The target was the cell fate regulator YlbF (YheA/YmcA/DUF963 family) from Thermoactinomycetaceae: MNPYDKAHELARALTDSEELTALLEAKRLVEQDPNDKLLMESFRQKQMEMSTYQMQGTEPSKELTEEWTKLVTEVSGKPNLAQYLEAEGRVGQLMQDINRILAAPFEELNDSDQG

The starting nanobody, numbered sequentially along the chain, was: QVQLVESGGGLVQAGGSLRLSCAVSGRIFSGSQFGWFRQAPGKEREFVATINWRYGIALYADSVKGRFTISRDTAKNMVFLQMNSLKIEDTALYYCAVRQTNSLVLREDEKEYDYWGQGTQVTVSS

In silico complex, binder last:
Amino acid sequence: MNPYDKAHELARALTDSEELTALLEAKRLVEQDPNDKLLMESFRQKQMEMSTYQMQGTEPSKELTEEWTKLVTEVSGKPNLAQYLEAEGRVGQLMQDINRILAAPFEELNDSDQG
Amino acid sequence: QVQLVESGGGLVQAGGSLRLSCAVSGRIFSGSQFGWFRQAPGKEREFVATINWRYGIALYADSVKGRFTISRDTAKNMVFLQMNSLKIEDTALYYCAVRQTNSLVLREDEKEYDYWGQGTQVTVSS
């Protein structure tokens, strides 16, 4: 049994998965509406900015927090954007679970470092 | 599996304050959404407030906006509802609930929430 053959089978299963299929359709709908596309781009930029504060362990200003809250609320109220974000979350969980499975064979290597 | 245990309910005079706590155990997804709902005798359960776990983004029902504050402490796995300027109409059984998600989308519909606590009684007297 060849790991490369199984990796290709996994990729095909991902391509056909309900999760990825839903995400690609949701992405297509958002990208076809100029207003949705612009709002999603703004959301992504703010999300990245907020992630920097989380990584540094620092709090953003009150003003920045209010801007973020308004943007998340606005995106939550737009059906196509909400659908896209929820589909993205499901794919993210699926990939996280798969990565755990793929990592399992290598855990014995790390455990032997205790020496 | 997630378990939710509410506390902090009780009897309080109108105009007073209470702080409800919700202790959370189990796996919490980073995008999970926690909510407070309440049910008065003879009424349907209604949305009160919700908060996103990762960023602390909150939304409130119009009836409590400006008086109630939802918050969370990710280090202690706690969600709180600070209730100020309490009214007799706020008398209800208060439930903590969680919607397990990795998205930041906020939902107010109780049917979207996966796990529920047993509730804590808040009684506001004149």

All structures here were predicted, and the effect of each swap was inferred from them rather than measured.

The first step combined Arg54Asn in CDR2 with Val105Tyr in CDR3. Arg54 had hydrogen-bonded to target Gln54, while Val105 sat among target Ser76, Ala82, Leu85 and Glu86. In silico this looked like a major downgrade, with no reliable placement of the binder. Tyrosine may have been too large for the valine's niche, though the lost arginine could also have mattered.

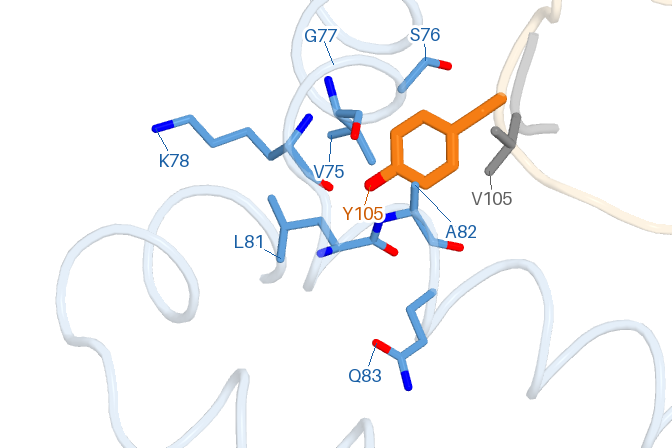
Val105Tyr overlaid on the parent's pose near target Ser76 and Ala82, with the old side chain gray, the new one orange and target residues blue. Only one of the repeated predictions is pictured each time, with dashes for its possible hydrogen bonds; the text counts only contacts that most of the models share.

Next came Ile57Lys and Val105Ile. Ile57 had rested on target Trp68, Thr69 and Val72. The variant was predicted to bind far more loosely than the parent sequence and found no convincing pose. Either a charge on that largely nonpolar patch or extra bulk at 105 could have been responsible.

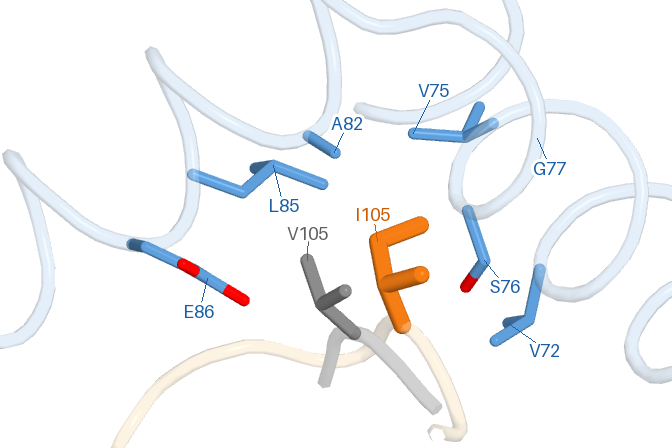
Val105Ile overlaid on the parent's pose near target Ser76, Ala82, Leu85 and Glu86.

Asn102Tyr, Ser103Asp and Leu106Ile all fell in CDR3. Asn102 had touched target Gly89 and hydrogen-bonded to Gln93, Ser103 lay against target Glu86, and Leu106 met target Val72 while its backbone bonded to Ser76. Together the swaps made predicted binding worse. The pose was too uncertain to show why.

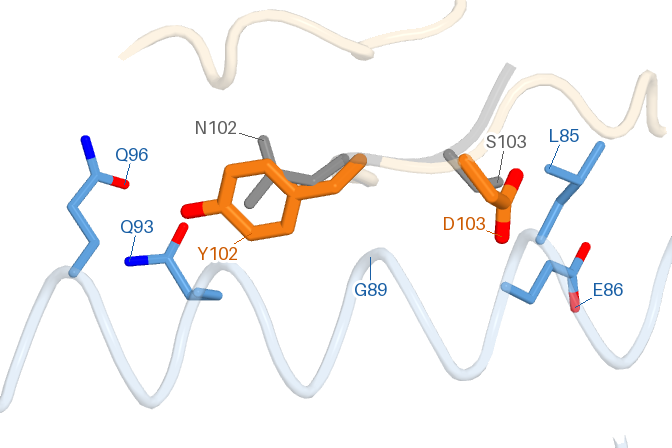
Asn102Tyr and Ser103Asp overlaid on the parent's pose near target Glu86, Gly89, Gln93 and Gln96.

Tyr55Phe and Leu104Pro altered two residues that shared target Trp68, with Tyr55 also touching target Met50 and Gln54, and Leu104 target Phe43. The computed consequence for complex formation was a gain, and this became the parent sequence. Phe55 kept Met50 and Trp68, Pro104 lay against Phe43 and Leu85, and binder Arg107 gained a hydrogen bond to the target's Ser76 backbone. Proline may have stiffened the loop while phenylalanine preserved the nonpolar packing, but their contributions could not be separated.

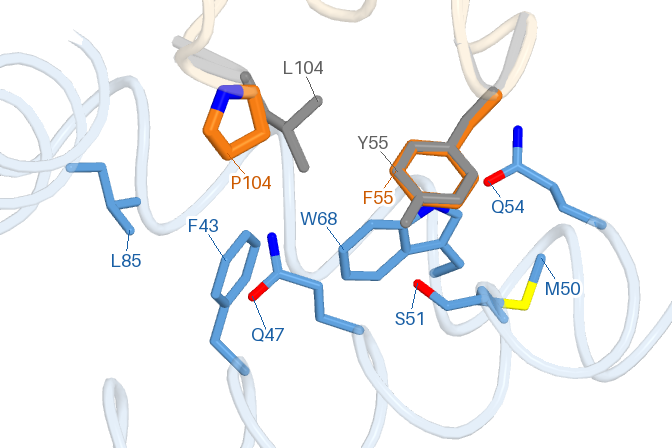
Tyr55Phe and Leu104Pro with target Phe43, Met50, Trp68 and Leu85.

Arg27Ile removed a CDR1 charge near target Arg100, and Val105Ala shortened the side chain beside target Ala82 and Leu85. With both, affinity was expected to fall sharply, and no dependable pose emerged. Larger and smaller residues at 105 had now accompanied heavy losses, suggesting a close fit for valine, although it was never changed alone.

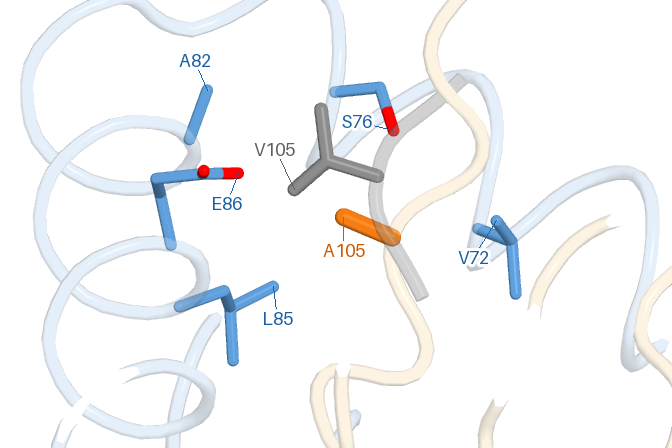
Val105Ala with target Ser76, Ala82, Leu85 and Glu86.

The following step paired Arg54Thr with Arg99Tyr. In the parent sequence, Arg54 hydrogen-bonded to target Ser51 and Gln54, and Arg99 formed a salt bridge with target Glu86. The model judged this a downgrade. Thr54 merely touched Gln54, Tyr99 offered Glu86 a neutral hydrogen bond, and Arg107 lost its bond to Ser76. Weaker polar anchoring was the likely cost.

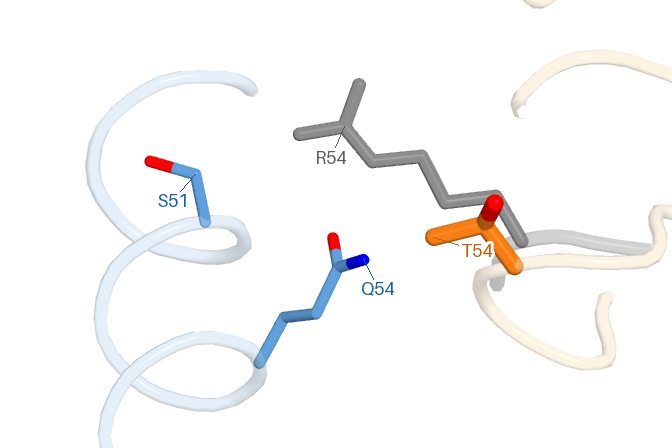
Arg54Thr with target Ser51 and Gln54.

Arg54Thr was then combined with Ser103Val, which replaced the serine against target Glu86. Predicted binding was much looser than the parent's, with no settled pose. Since Thr54 had been compatible with docking one step earlier, suspicion fell on the branched, nonpolar valine beside a carboxylate.

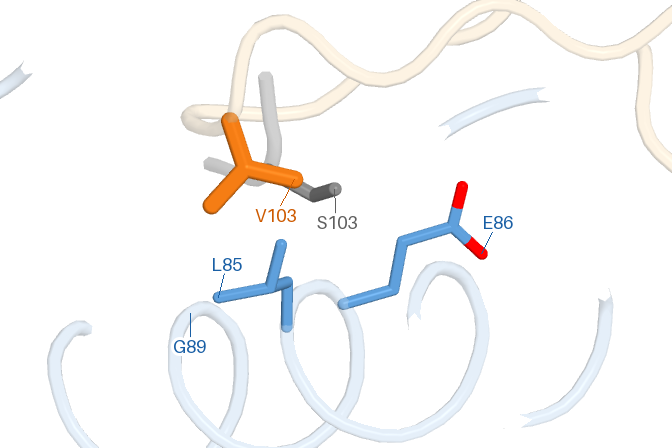
Ser103Val with target Leu85, Glu86 and Gly89.

Phe29Ser changed a CDR1 residue that only grazed target Gln93, and Phe55Leu replaced the ring on target Met50 and Trp68. The pair made no real difference to predicted binding and was not kept. Ser29 made no lasting contact, and Leu55 held Trp68 but lost Met50. Binder Leu59 settled onto target Thr73, while Arg107 lost its Ser76 bond. A nonpolar residue smaller than phenylalanine apparently could serve at 55.

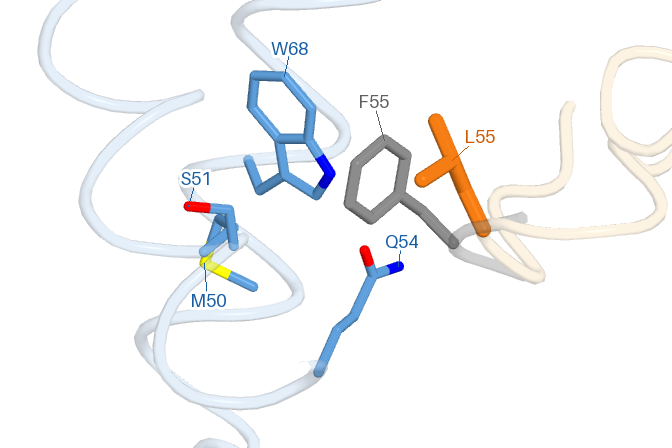
Phe55Leu with target Met50, Ser51, Gln54 and Trp68.

Arg27Lys, Ser103Val and Pro104Gly changed the residues facing, respectively, target Arg100, Glu86, and the Phe43 and Leu85 pair. The modelled result was a large loss in complex formation, leaving the pose unresolved. Glycine would have removed nonpolar packing and loosened the loop, but Val103 was already suspect.

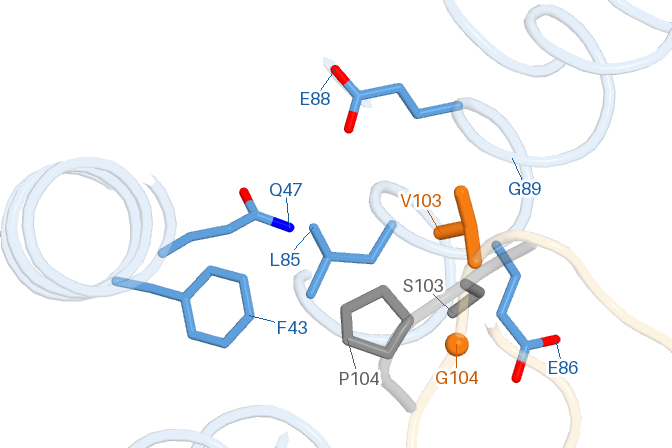
Ser103Val and Pro104Gly overlaid on the parent's pose near target Phe43, Leu85 and Glu86.

Phe55His, at the contact with target Met50 and Trp68, came with Ser103Val beside target Glu86. Affinity was predicted to drop steeply, and the binder could not be placed with confidence. Histidine's polar ring may have suited that patch poorly, although valine at 103 had now accompanied heavy losses with three different sets of partners.

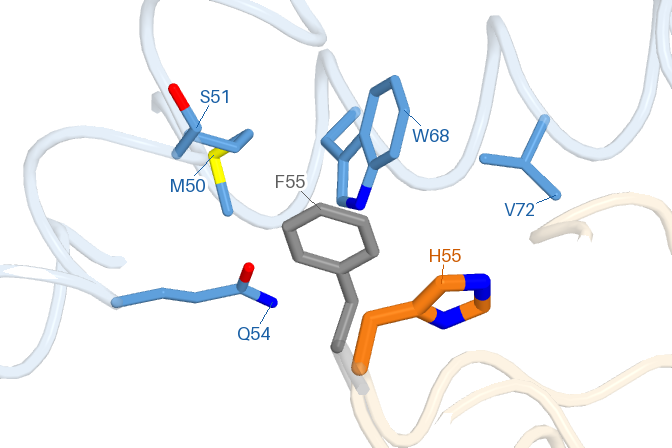
Phe55His with target Met50, Gln54 and Trp68.

Phe29Leu altered the glancing contact with target Gln93, and Arg99Thr replaced the arginine paired with target Glu86. Computationally this was a severe downgrade, without a trustworthy pose. Position 29 had seemed to tolerate serine, so the lost salt bridge was the likelier cause.

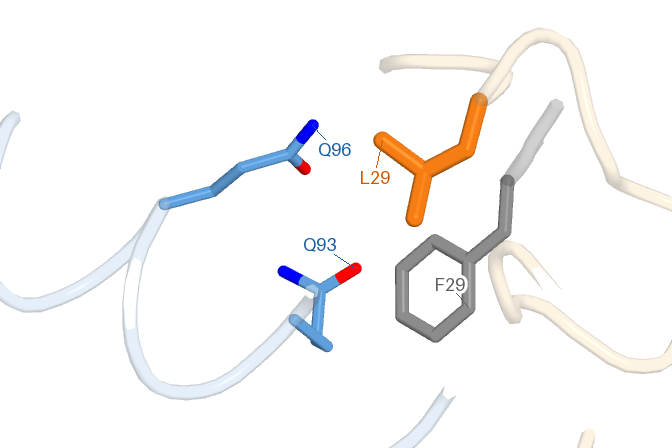
Phe29Leu with target Gln93 and Gln96.

Arg99Tyr returned at the salt bridge to target Glu86, now with Pro104Phe against target Phe43 and Leu85. The variant was predicted to be far looser than the parent sequence and did not dock reliably. Tyr99 had previously allowed a pose, so a bulky ring at 104 probably added to the damage.

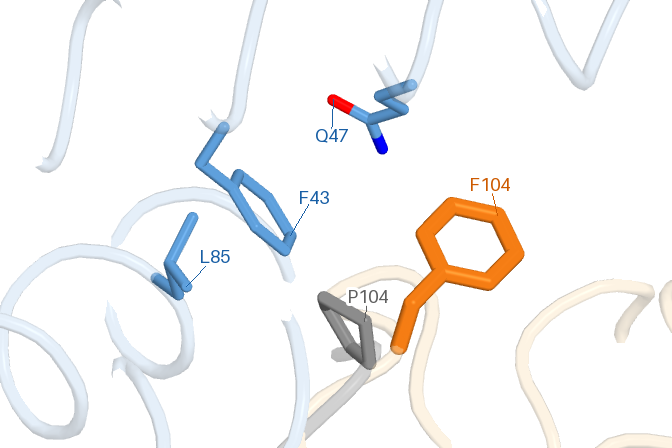
Pro104Phe with target Phe43, Gln47 and Leu85.

Arg54Asn and Arg107Gly removed two arginines, the first bonded to target Ser51 and Gln54, the second to target Glu86 and the Ser76 backbone. They made modelled binding much worse, and no clear pose survived. The short replacements presumably could not maintain those polar links.

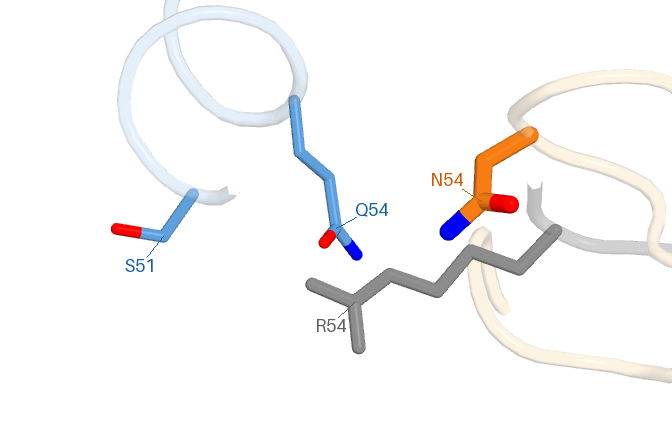
Arg54Asn with target Ser51 and Gln54.

Another step brought together Ile57Thr, Asn102Tyr and Leu106Ile. Ile57 lay on target Trp68 and Thr69, Asn102 on target Gly89 and Gln93, and Leu106 on target Val72 and Ser76. The prediction was a gain in complex formation, making this the new parent sequence. Thr57 kept its packing and hydrogen-bonded to Trp68. Tyr102 stretched along target Gly89, Gly92, Gln93 and Gln96, hydrogen-bonding to the last. Ile106 preserved the leucine's contacts, and Phe55 picked up target Ser51. The glycines plausibly left room for a ring to lie against the helix, though Tyr102 and Ile106 had also been in the unfavorable third step, so context mattered.

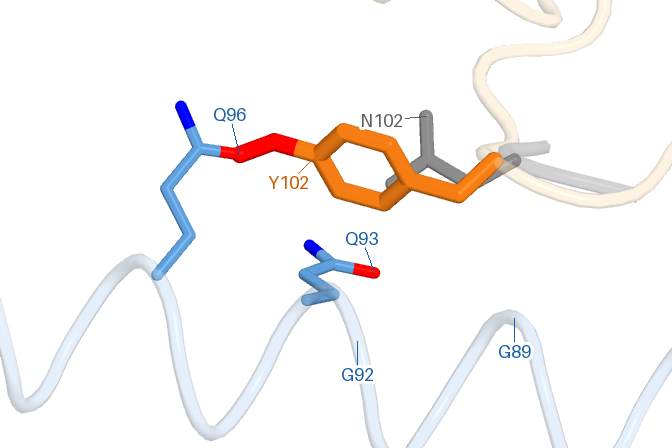
Asn102Tyr with target Gly89, Gly92, Gln93 and Gln96.

Arg27Gln neutralized the charge near target Arg100, while Phe55Arg replaced the ring now touching target Met50, Ser51, Gln54 and Trp68. Expected affinity fell a long way, and the pose became uncertain. A charge on the methionine and tryptophan surface was the more plausible problem, since tyrosine, phenylalanine and leucine had all docked there.

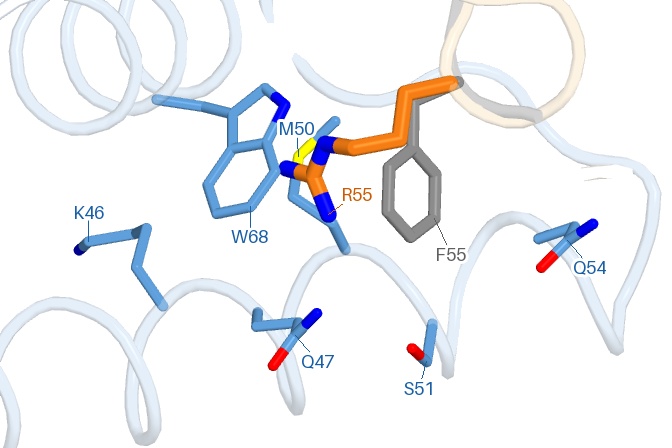
Phe55Arg overlaid on the parent's pose near target Met50, Ser51, Gln54 and Trp68.

Ala58Lys and Leu59Ser changed CDR2 residues that only brushed target Thr69 and, for Leu59, Thr73. In the model this was a large downgrade. Lys58 still skimmed Thr69 and Ser59 lost steady contact, while Arg54 lost its hydrogen bond to target Gln54 and Phe55 its contact with Ser51. The loop may have shifted, but these modest changes did not fully explain the loss.

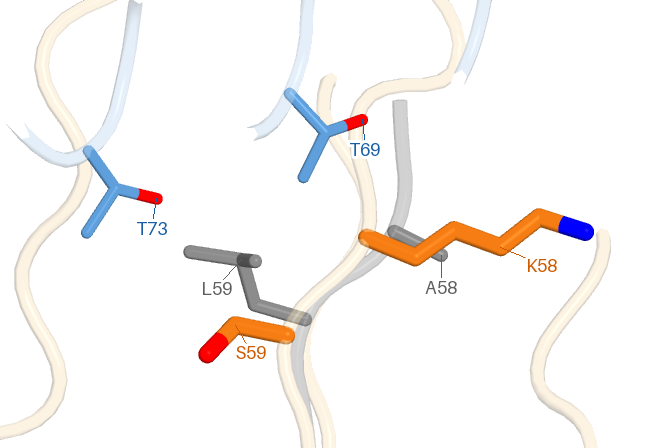
Ala58Lys and Leu59Ser with target Thr69 and Thr73.

Asn52Thr changed a CDR2 residue with no consistent target contact, and Ser103Asp revisited the position against target Glu86. The variant was predicted to bind more tightly than the parent sequence and was kept. Thr52 still made no steady contact, Asp103 put a negative charge against Glu86, and Arg107 lost its bond to Ser76. The contacts did not account for the gain, which might have come from loop conformation.

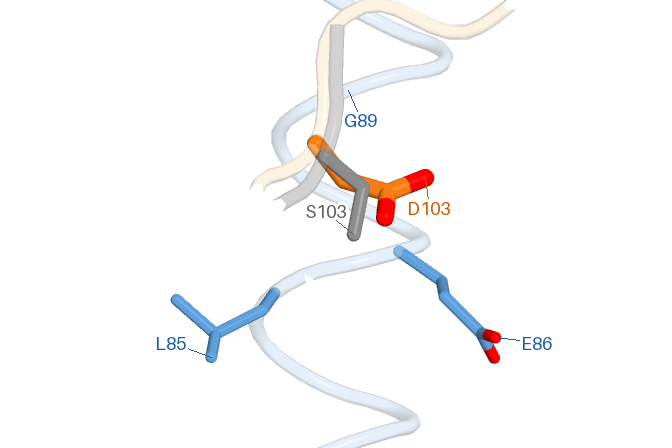
Ser103Asp with target Leu85, Glu86 and Gly89.

That variant was the best overall, with a confidently modelled interface and far better predicted binding than the start. It carried Asn52Thr, Tyr55Phe, Ile57Thr, Asn102Tyr, Ser103Asp, Leu104Pro and Leu106Ile: QVQLVESGGGLVQAGGSLRLSCAVSGRIFSGSQFGWFRQAPGKEREFVATITWRFGTALYADSVKGRFTISRDTAKNMVFLQMNSLKIEDTALYYCAVRQTYDPVIREDEKEYDYWGQGTQVTVSS

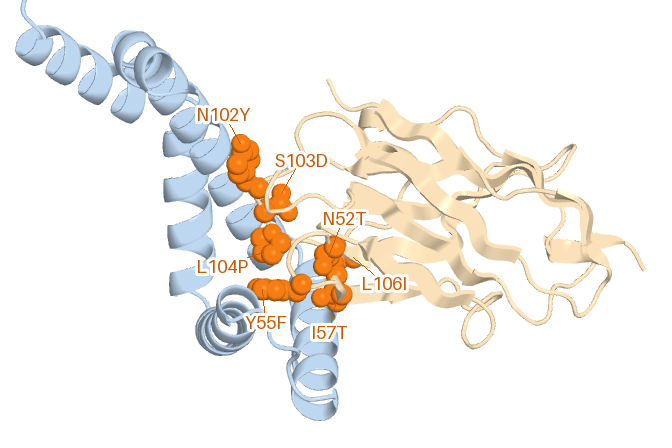
The final complex, with the target pale blue, the binder pale orange and the side chains differing from the start as orange spheres.

Since every step combined swaps, preferences at single positions remained inferences. The predictions favored nonpolar packing on the target's helices: phenylalanine at binder position 55 on Met50 and Trp68, proline at 104 on Phe43 and Leu85, valine at 105 beside Ala82 and Leu85, and isoleucine at 106 on Val72, its backbone bonded to Ser76. Around these they favored Thr57 hydrogen-bonding to target Trp68, Tyr102 along target Gly89 to Gln96, Arg54 reaching target Ser51, and both Arg99 and Arg107 paired with target Glu86. Position 103 did best with serine or, in the final context, aspartate.

They disfavored losing those three arginines, resizing Val105, or placing valine at 103, glycine or phenylalanine at 104, histidine or arginine at 55, or lysine at 57. Changing Ala58 and Leu59 together to lysine and serine was also costly in the model, and no variant that altered Arg27 showed a predicted benefit, despite its nearness to target Arg100.